The target is the ERV/ALR sulfhydryl oxidase domain of chicken (Gallus gallus) sulfhydryl oxidase 1.

Target sequence: SEPHFRGYPCGLWTIFHLLTVQAAQGGPDEELPLEVLNTMRCYVKHFFGCQECAQHFEAMAAKSMDQVKSRREAVLWLWSHHNEVNARLAGGDTEDPQFPKLQW

Starting minibinder sequence: DEVEAKIAISENFIKLLARFMRETGVDRDPLSRRLLRRIESIVRSMKRLRDAGPSDEAAAQLDALDVQMNPTVSEAIIASRSWLIRNQ

Structure prediction before any mutation:
């Protein structure tokens, strides 16, 4: 019923932020820069209950995700677009303020 | 066709999550390991339904598996994050 109004499942942003940060800490920065973001893009497309949210994420990805050329840029891309989603939903900085601080 | 896409995406996600768990040490957490195995089990069930062929019954069971995926992933994320906080 109401859970589909909220947009993103609990913790989805958190796990993909953690995945991008961990990828940026391993291996050459220019290698497979989109591996994590492509996985998120496809996950959101096929498993999201909120179709409007999925379409919005897909539109953001289609516009700028191919400009990401490094694993570090993937971290920043996800962060900035997380903020864009939260602004759209009128949720301030993030709907998930518990994003963990990780050393990278 | 949609089922095949979901299986492929879930396998990619599992690969990334398993790698993350190994590299961070989260794979030492039994709860996180159990939840990863539950995600893997959902994918195995999707494969069984794919192999059984299309039917109204298979479609209904695939919808039920879709409903299970996000909560199970959410639980795995919460468990992994909690472990990292306690051990970082």
């Amino acid at each position: 019923s109401e859970p589909h109004f909220r947009g993103y499942p609990c913790g989805l942003w958190t796990i993909f932020h953690l995945l991008t940060v961990q990828a940026a800490q391993g291996g050459p920065d220019e290698e497979l820069p989109l591996e994590v973001l492509n996985t998120m893009r496809c996950y959101v497309k096929h498993f999201f209950g909120c179709q409007e949210c999925a379409q919005h994420f897909e539109a953001m990805a289609a516009k700028s995700m191919d400009q990401v050329k490094s694993r570090r840029e993937a971290v920043l891309w996800l962060w900035s677009h997380h903020n864009e989603v939260n602004a759209r939903l009128a949720g301030g900085d993030t709907e998930d303020p518990q994003f963990p601080k990780l050393q990278w | 066709d949609e089922v095949e896409a979901k299986i492929a995406i879930s396998e990619n996600f599992i690969k990334l999550l398993a790698r993350f768990m190994r590299e961070t040490g989260v794979d030492r957490d039994p709860l996180s390991r159990r939840l990863l195995r539950r995600i893997e089990s959902i994918v195995r069930s999707m494969k069984r339904l794919r192999d059984a062929g299309p039917s109204d019954e298979a479609a209904a069971q695939l919808d039920a598996l879709d409903v299970q995926m996000n909560p199970t992933v959410s639980e795995a994320i919460i468990a992994s994050r909690s472990w990292l906080i306690r051990n970082q």

All structures and binding effects here are computed predictions, not experimental measurements.

## Variant 1: D63->R and D66->T

On binder helix 3, D63 has no stable target contact and D66 grazes target F47. The pair is predicted to boost binding and becomes the current lead. T66 now rests against F47, while R63 has no steady partner. Threonine probably suits an aromatic neighbour better than a charged aspartate does, though neither substitution is tested alone.

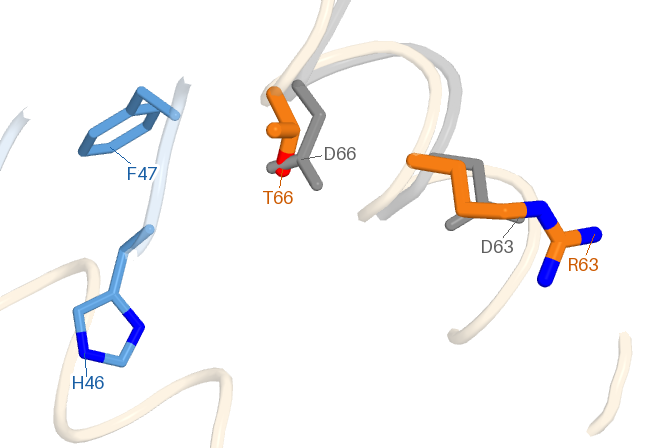
D66->T and D63->R with target H46 and F47, showing old side chains in gray, new ones in orange and target residues in blue. Each close-up shows one of several predicted models, with close polar atoms joined by dashes; the discussion ignores those that don't recur across predictions.

## Variant 2: E23->T

E23, on binder helix 1, lies against target Q22 and hydrogen-bonds to it. The variant scores slightly below the current lead and is dropped. T23 keeps both interactions, so the local contacts do not explain the dip. Elsewhere, binder N70 loses its packing against target Y43.

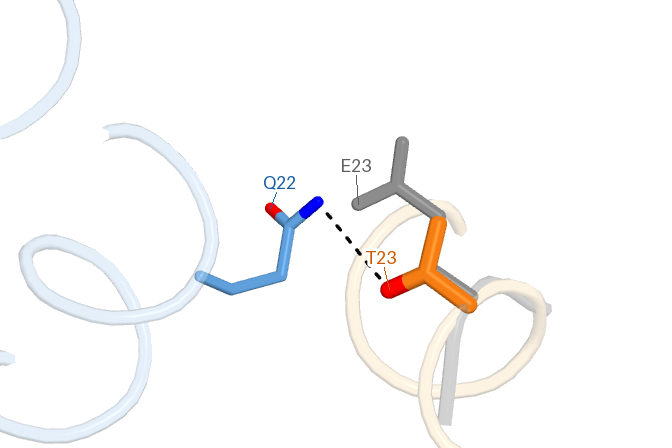
E23->T beside target Q22.

## Variant 3: K6->M and R19->H

On helix 1, K6 hydrogen-bonds to the backbone of target H46 and leans on F47, while R19 forms a salt bridge with target E35. Predicted affinity is far lower, and the lead stands. The binder cannot be placed reliably, leaving no new contacts to inspect. Losing the polar interactions of these long, positive side chains is a plausible cause, but their effects cannot be separated.

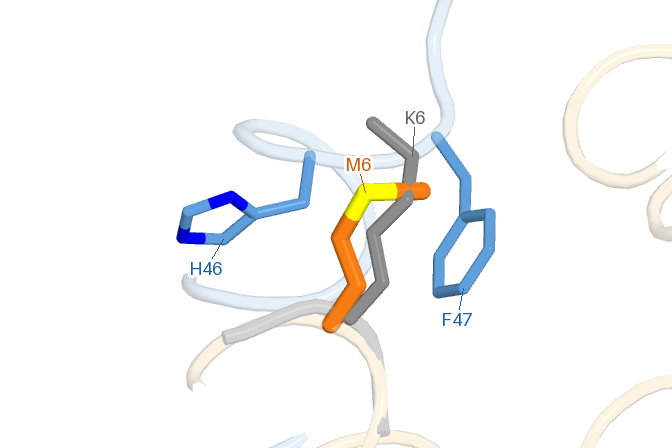
K6->M with target H46 and F47.

## Variant 4: K6->N and I9->Y

Binder K6 engages target H46 and F47, and I9, a turn along helix 1, nestles among target C42, Y43 and H46. This is a much poorer predicted binder and is discarded. No trustworthy bound arrangement emerges. Tyrosine may be too bulky here, or asparagine too short. Both this variant and the previous one remove K6, which suggests the lysine matters without proving it.

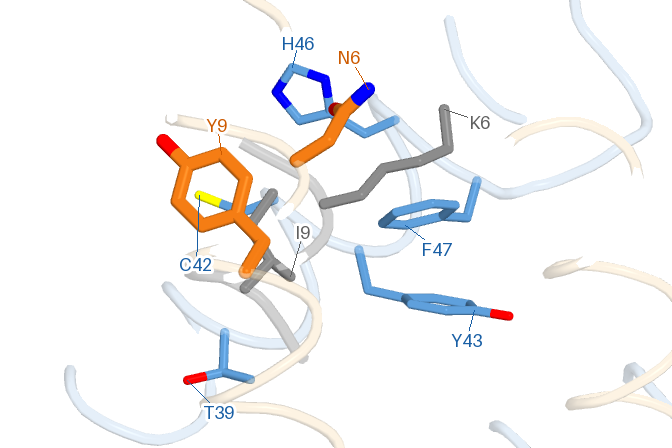
I9->Y and K6->N with target T39, C42, Y43, H46 and F47.

## Variant 5: F13->L

F13, in the middle of helix 1, contacts target I15 and F16. The substitution is expected to help slightly and is carried forward. L13 keeps F16 and trades I15 for target Y43, while binder I9 gains target F47. A smaller side chain may let the helix settle more comfortably.

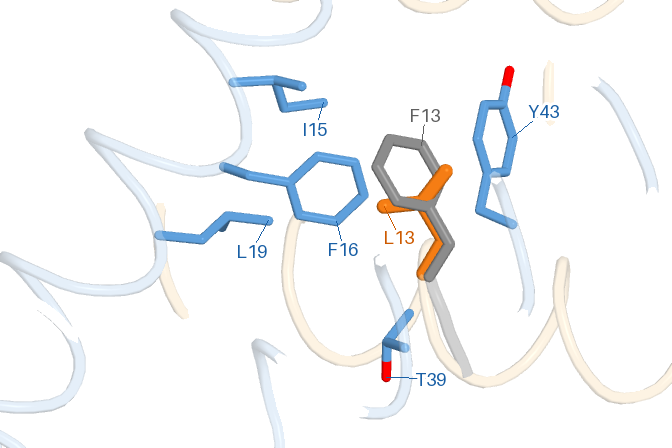
F13->L with target I15, F16 and Y43.

## Variant 6: I77->G and I78->L

On helix 3, I77 sits against target I15 and L18, and I78 has no lasting contact. Predicted affinity is higher, making this the current lead. G77 only skims the surface, but L78 reaches target G11, and binder F20 and V73 gain target I15 and Y43, respectively. Glycine usually destabilizes a helix, yet removing bulk here may allow a closer fit. The gain could come from either substitution.

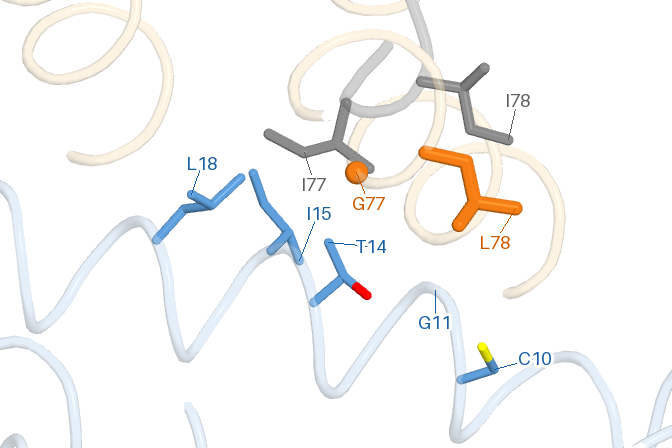
I77->G and I78->L with target G11, T14, I15 and L18.

## Variant 7: P71->D

P71, on helix 3, makes no consistent contact with the target. Predicted binding is essentially unchanged, so proline stays. D71 only brushes target H4, probably too lightly to matter.

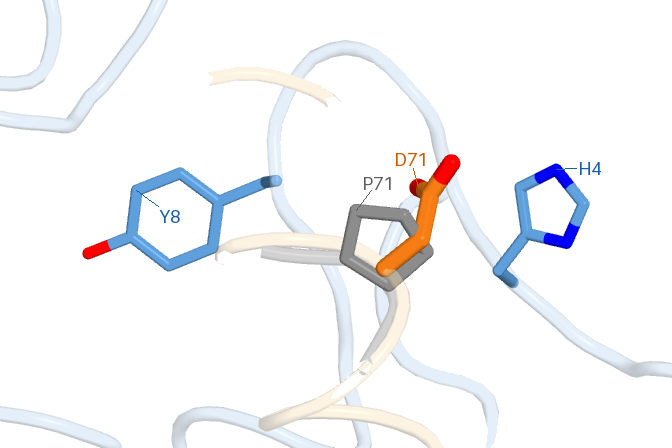
P71->D with target H4 and Y8.

## Variant 8: S74->Q and R81->F

On helix 3, S74 touches target G11 and hydrogen-bonds to its backbone, while R81 meets target T14. The variant scores about level with the current lead and is not kept. Q74 contacts target P9, G11 and L12 without the hydrogen bond, and F81 spreads across target T14, L18, F99, L102 and W104. The added packing may simply offset the lost bond.

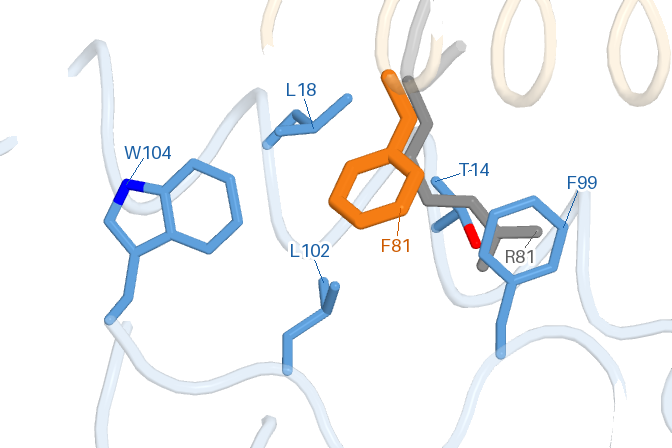
R81->F with target T14, L18, F99, L102 and W104.

## Variant 9: R81->N

Binder R81, which lies against target T14, is now replaced on its own. Predicted affinity hardly moves, and arginine is retained. N81 still reaches T14, suggesting that this contact needs neither length nor positive charge.

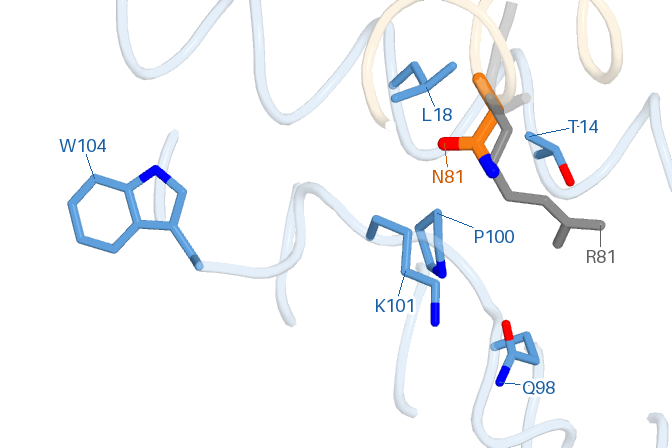
R81->N with target residues including T14, L18 and K101.

## Variant 10: L17->W and R81->H

L17 on helix 1 touches target I15, and R81 on helix 3 touches target T14. The pair is expected neither to help nor to hurt, and the lead stands. Both contacts persist, with W17 adding target L19 and H81 adding target L18. Binder F20 and L84 lose target I15 and L18, respectively, so the rings may merely redistribute packing.

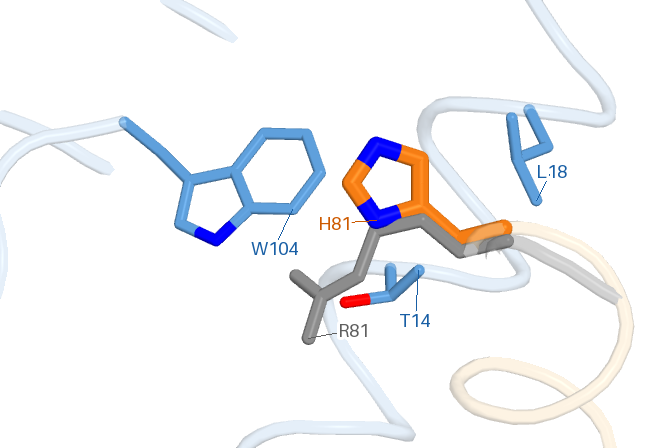
R81->H with target T14, L18 and W104.

## Variant 11: N12->R and K15->F

On helix 1, N12 lightly contacts target T39, and K15 forms a salt bridge with target E35. The result is a comparable predicted binder and is set aside. R12 lies along T39, while F15 only grazes E35. Either the salt bridge contributes little or the new packing compensates for it.

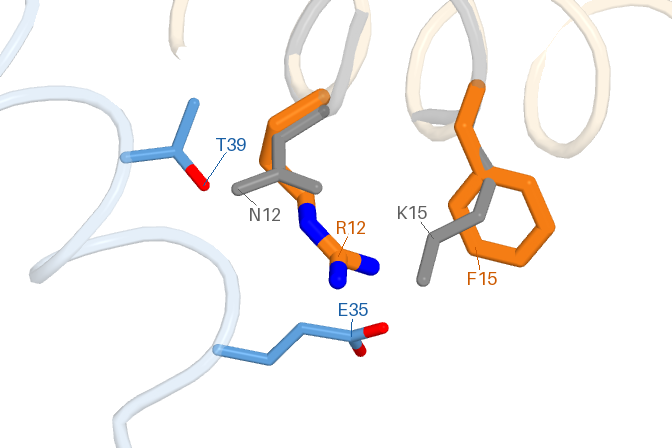
N12->R and K15->F with target E35 and T39.

## Variant 12: E2->N and T66->Y

E2, at the start of helix 1, hydrogen-bonds to target H46, and T66 on helix 3 rests on target F47. Predicted binding stays about the same, and neither substitution is adopted. Both contacts become marginal, while binder K6 regains its bond to the H46 backbone. The tolerance of tyrosine suggests that any benefit at position 66 comes more from removing aspartate than from threonine itself.

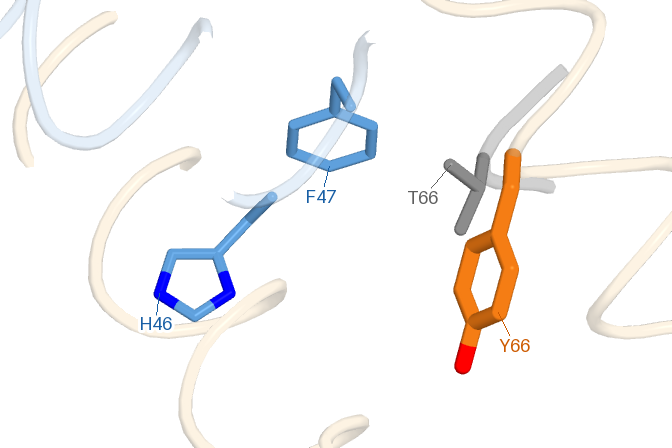
T66->Y with target H46 and F47.

## Variant 13: I9->T

Binder I9 sits among target C42, Y43, H46 and F47. With threonine, predicted affinity is similar, so the lead keeps isoleucine. T9 holds all of these but H46, which binder A5 picks up. Threonine branches like isoleucine and may fill enough of the same space.

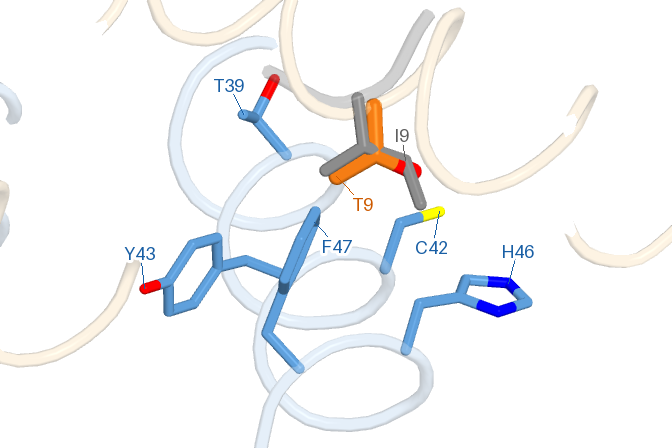
I9->T with target C42, Y43, H46 and F47.

## Variant 14: A5->T and I9->S

On helix 1, A5 brushes target H46, and I9 contacts target C42, Y43, H46 and F47. This variant scores roughly even with the current lead and is not carried forward. T5 remains peripheral, while S9 exchanges packing for a hydrogen bond to the Y43 backbone. Position 9 appears to accept small side chains, perhaps because polar contacts make up for lost bulk.

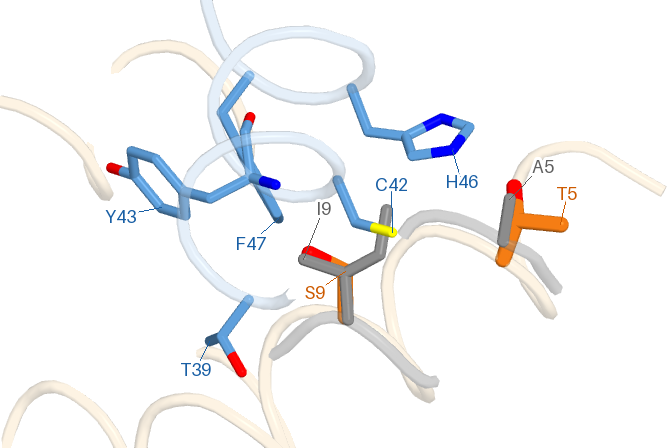
I9->S and A5->T with target C42, Y43, H46 and F47.

## Variant 15: L17->I

L17, on helix 1, leans against target I15. The substitution is predicted to boost binding slightly and joins the current lead. I17 touches both I15 and target L19, and binder L13 gains target T39. Tryptophan also reaches L19 in variant 10 with no net gain, so isoleucine's compact shape may matter more than the contact alone.

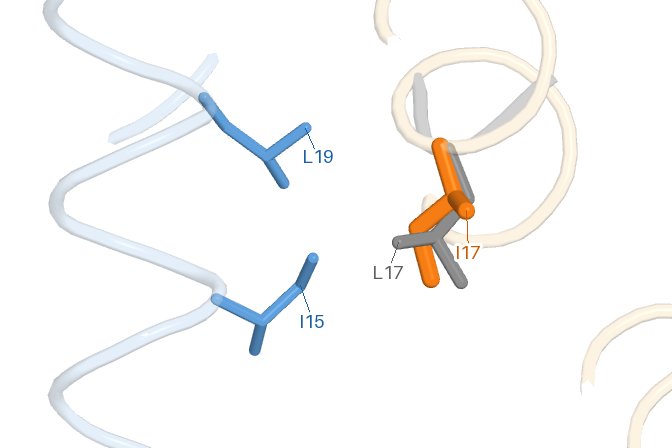
L17->I with target I15 and L19.

## Variant 16: R81->V

In the current lead, binder R81 still meets target T14. Valine leaves predicted affinity about where it is and is not adopted. V81 adds target L18, again suggesting that extra hydrophobic contact from this end of helix 3 offers little.

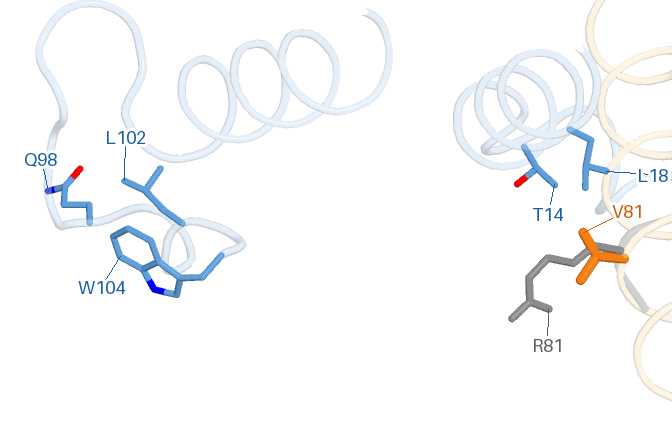
R81->V with target T14, L18, Q98, L102 and W104.

## Variant 17: L13->H

Binder L13 fits against target F16, T39 and Y43. No appreciable change in binding is predicted, and leucine stays. H13 keeps the same partners, while binder R81 gains a salt bridge with target D96. As both leucine and histidine are smaller than phenylalanine, size may count for more here than hydrophobicity.

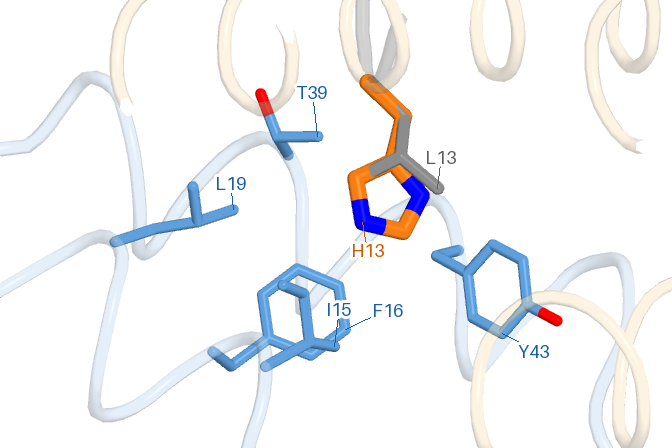
L13->H with target F16, T39 and Y43.

## Overall best design

Variant 15 is the best of the series and a far better predicted binder than the start. It carries F13->L, L17->I, D63->R, D66->T, I77->G and I78->L.

Final sequence: DEVEAKIAISENLIKLIARFMRETGVDRDPLSRRLLRRIESIVRSMKRLRDAGPSDEAAAQLRALTVQMNPTVSEAGLASRSWLIRNQ

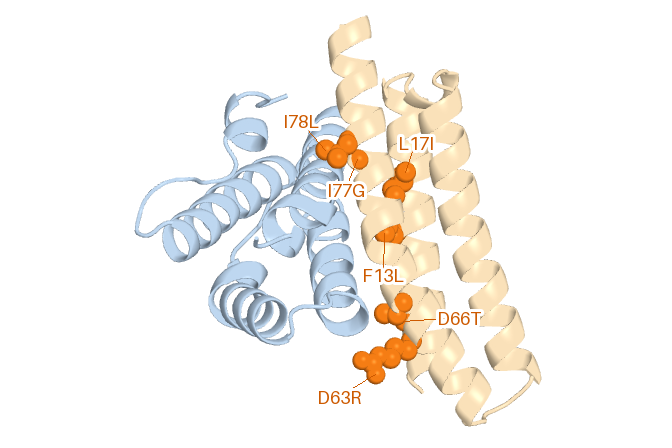
The final complex, with the target in pale blue, the binder in pale orange and side chains that differ from the start as orange spheres.

## What the predictions favor

In the confidently modelled final complex, binder helix 1 lays L13, L16, I17 and F20 over a largely hydrophobic target surface that includes I15, F16, L18, L19, V36 and T39. Binder K6, I9, M46, T66 and M69 gather around target F47. Binder R19 bonds to target Q22 and E35, N70 to target Y43 and the F47 backbone, and S74 to the backbone of target Y8 and G11. Several of these binder residues, including L16, F20 and N70, are never varied, so their roles rest on contacts alone.

The predictions favor medium-sized side chains at binder positions 13 and 17, an uncharged residue at 66 together with R63, and glycine at 77 paired with leucine at 78. Position 9 accepts isoleucine or smaller polar residues, and position 81 tolerates varied chemistry without rewarding extra contacts. They argue most strongly against replacing K6 while also removing R19 or placing a bulky ring at position 9.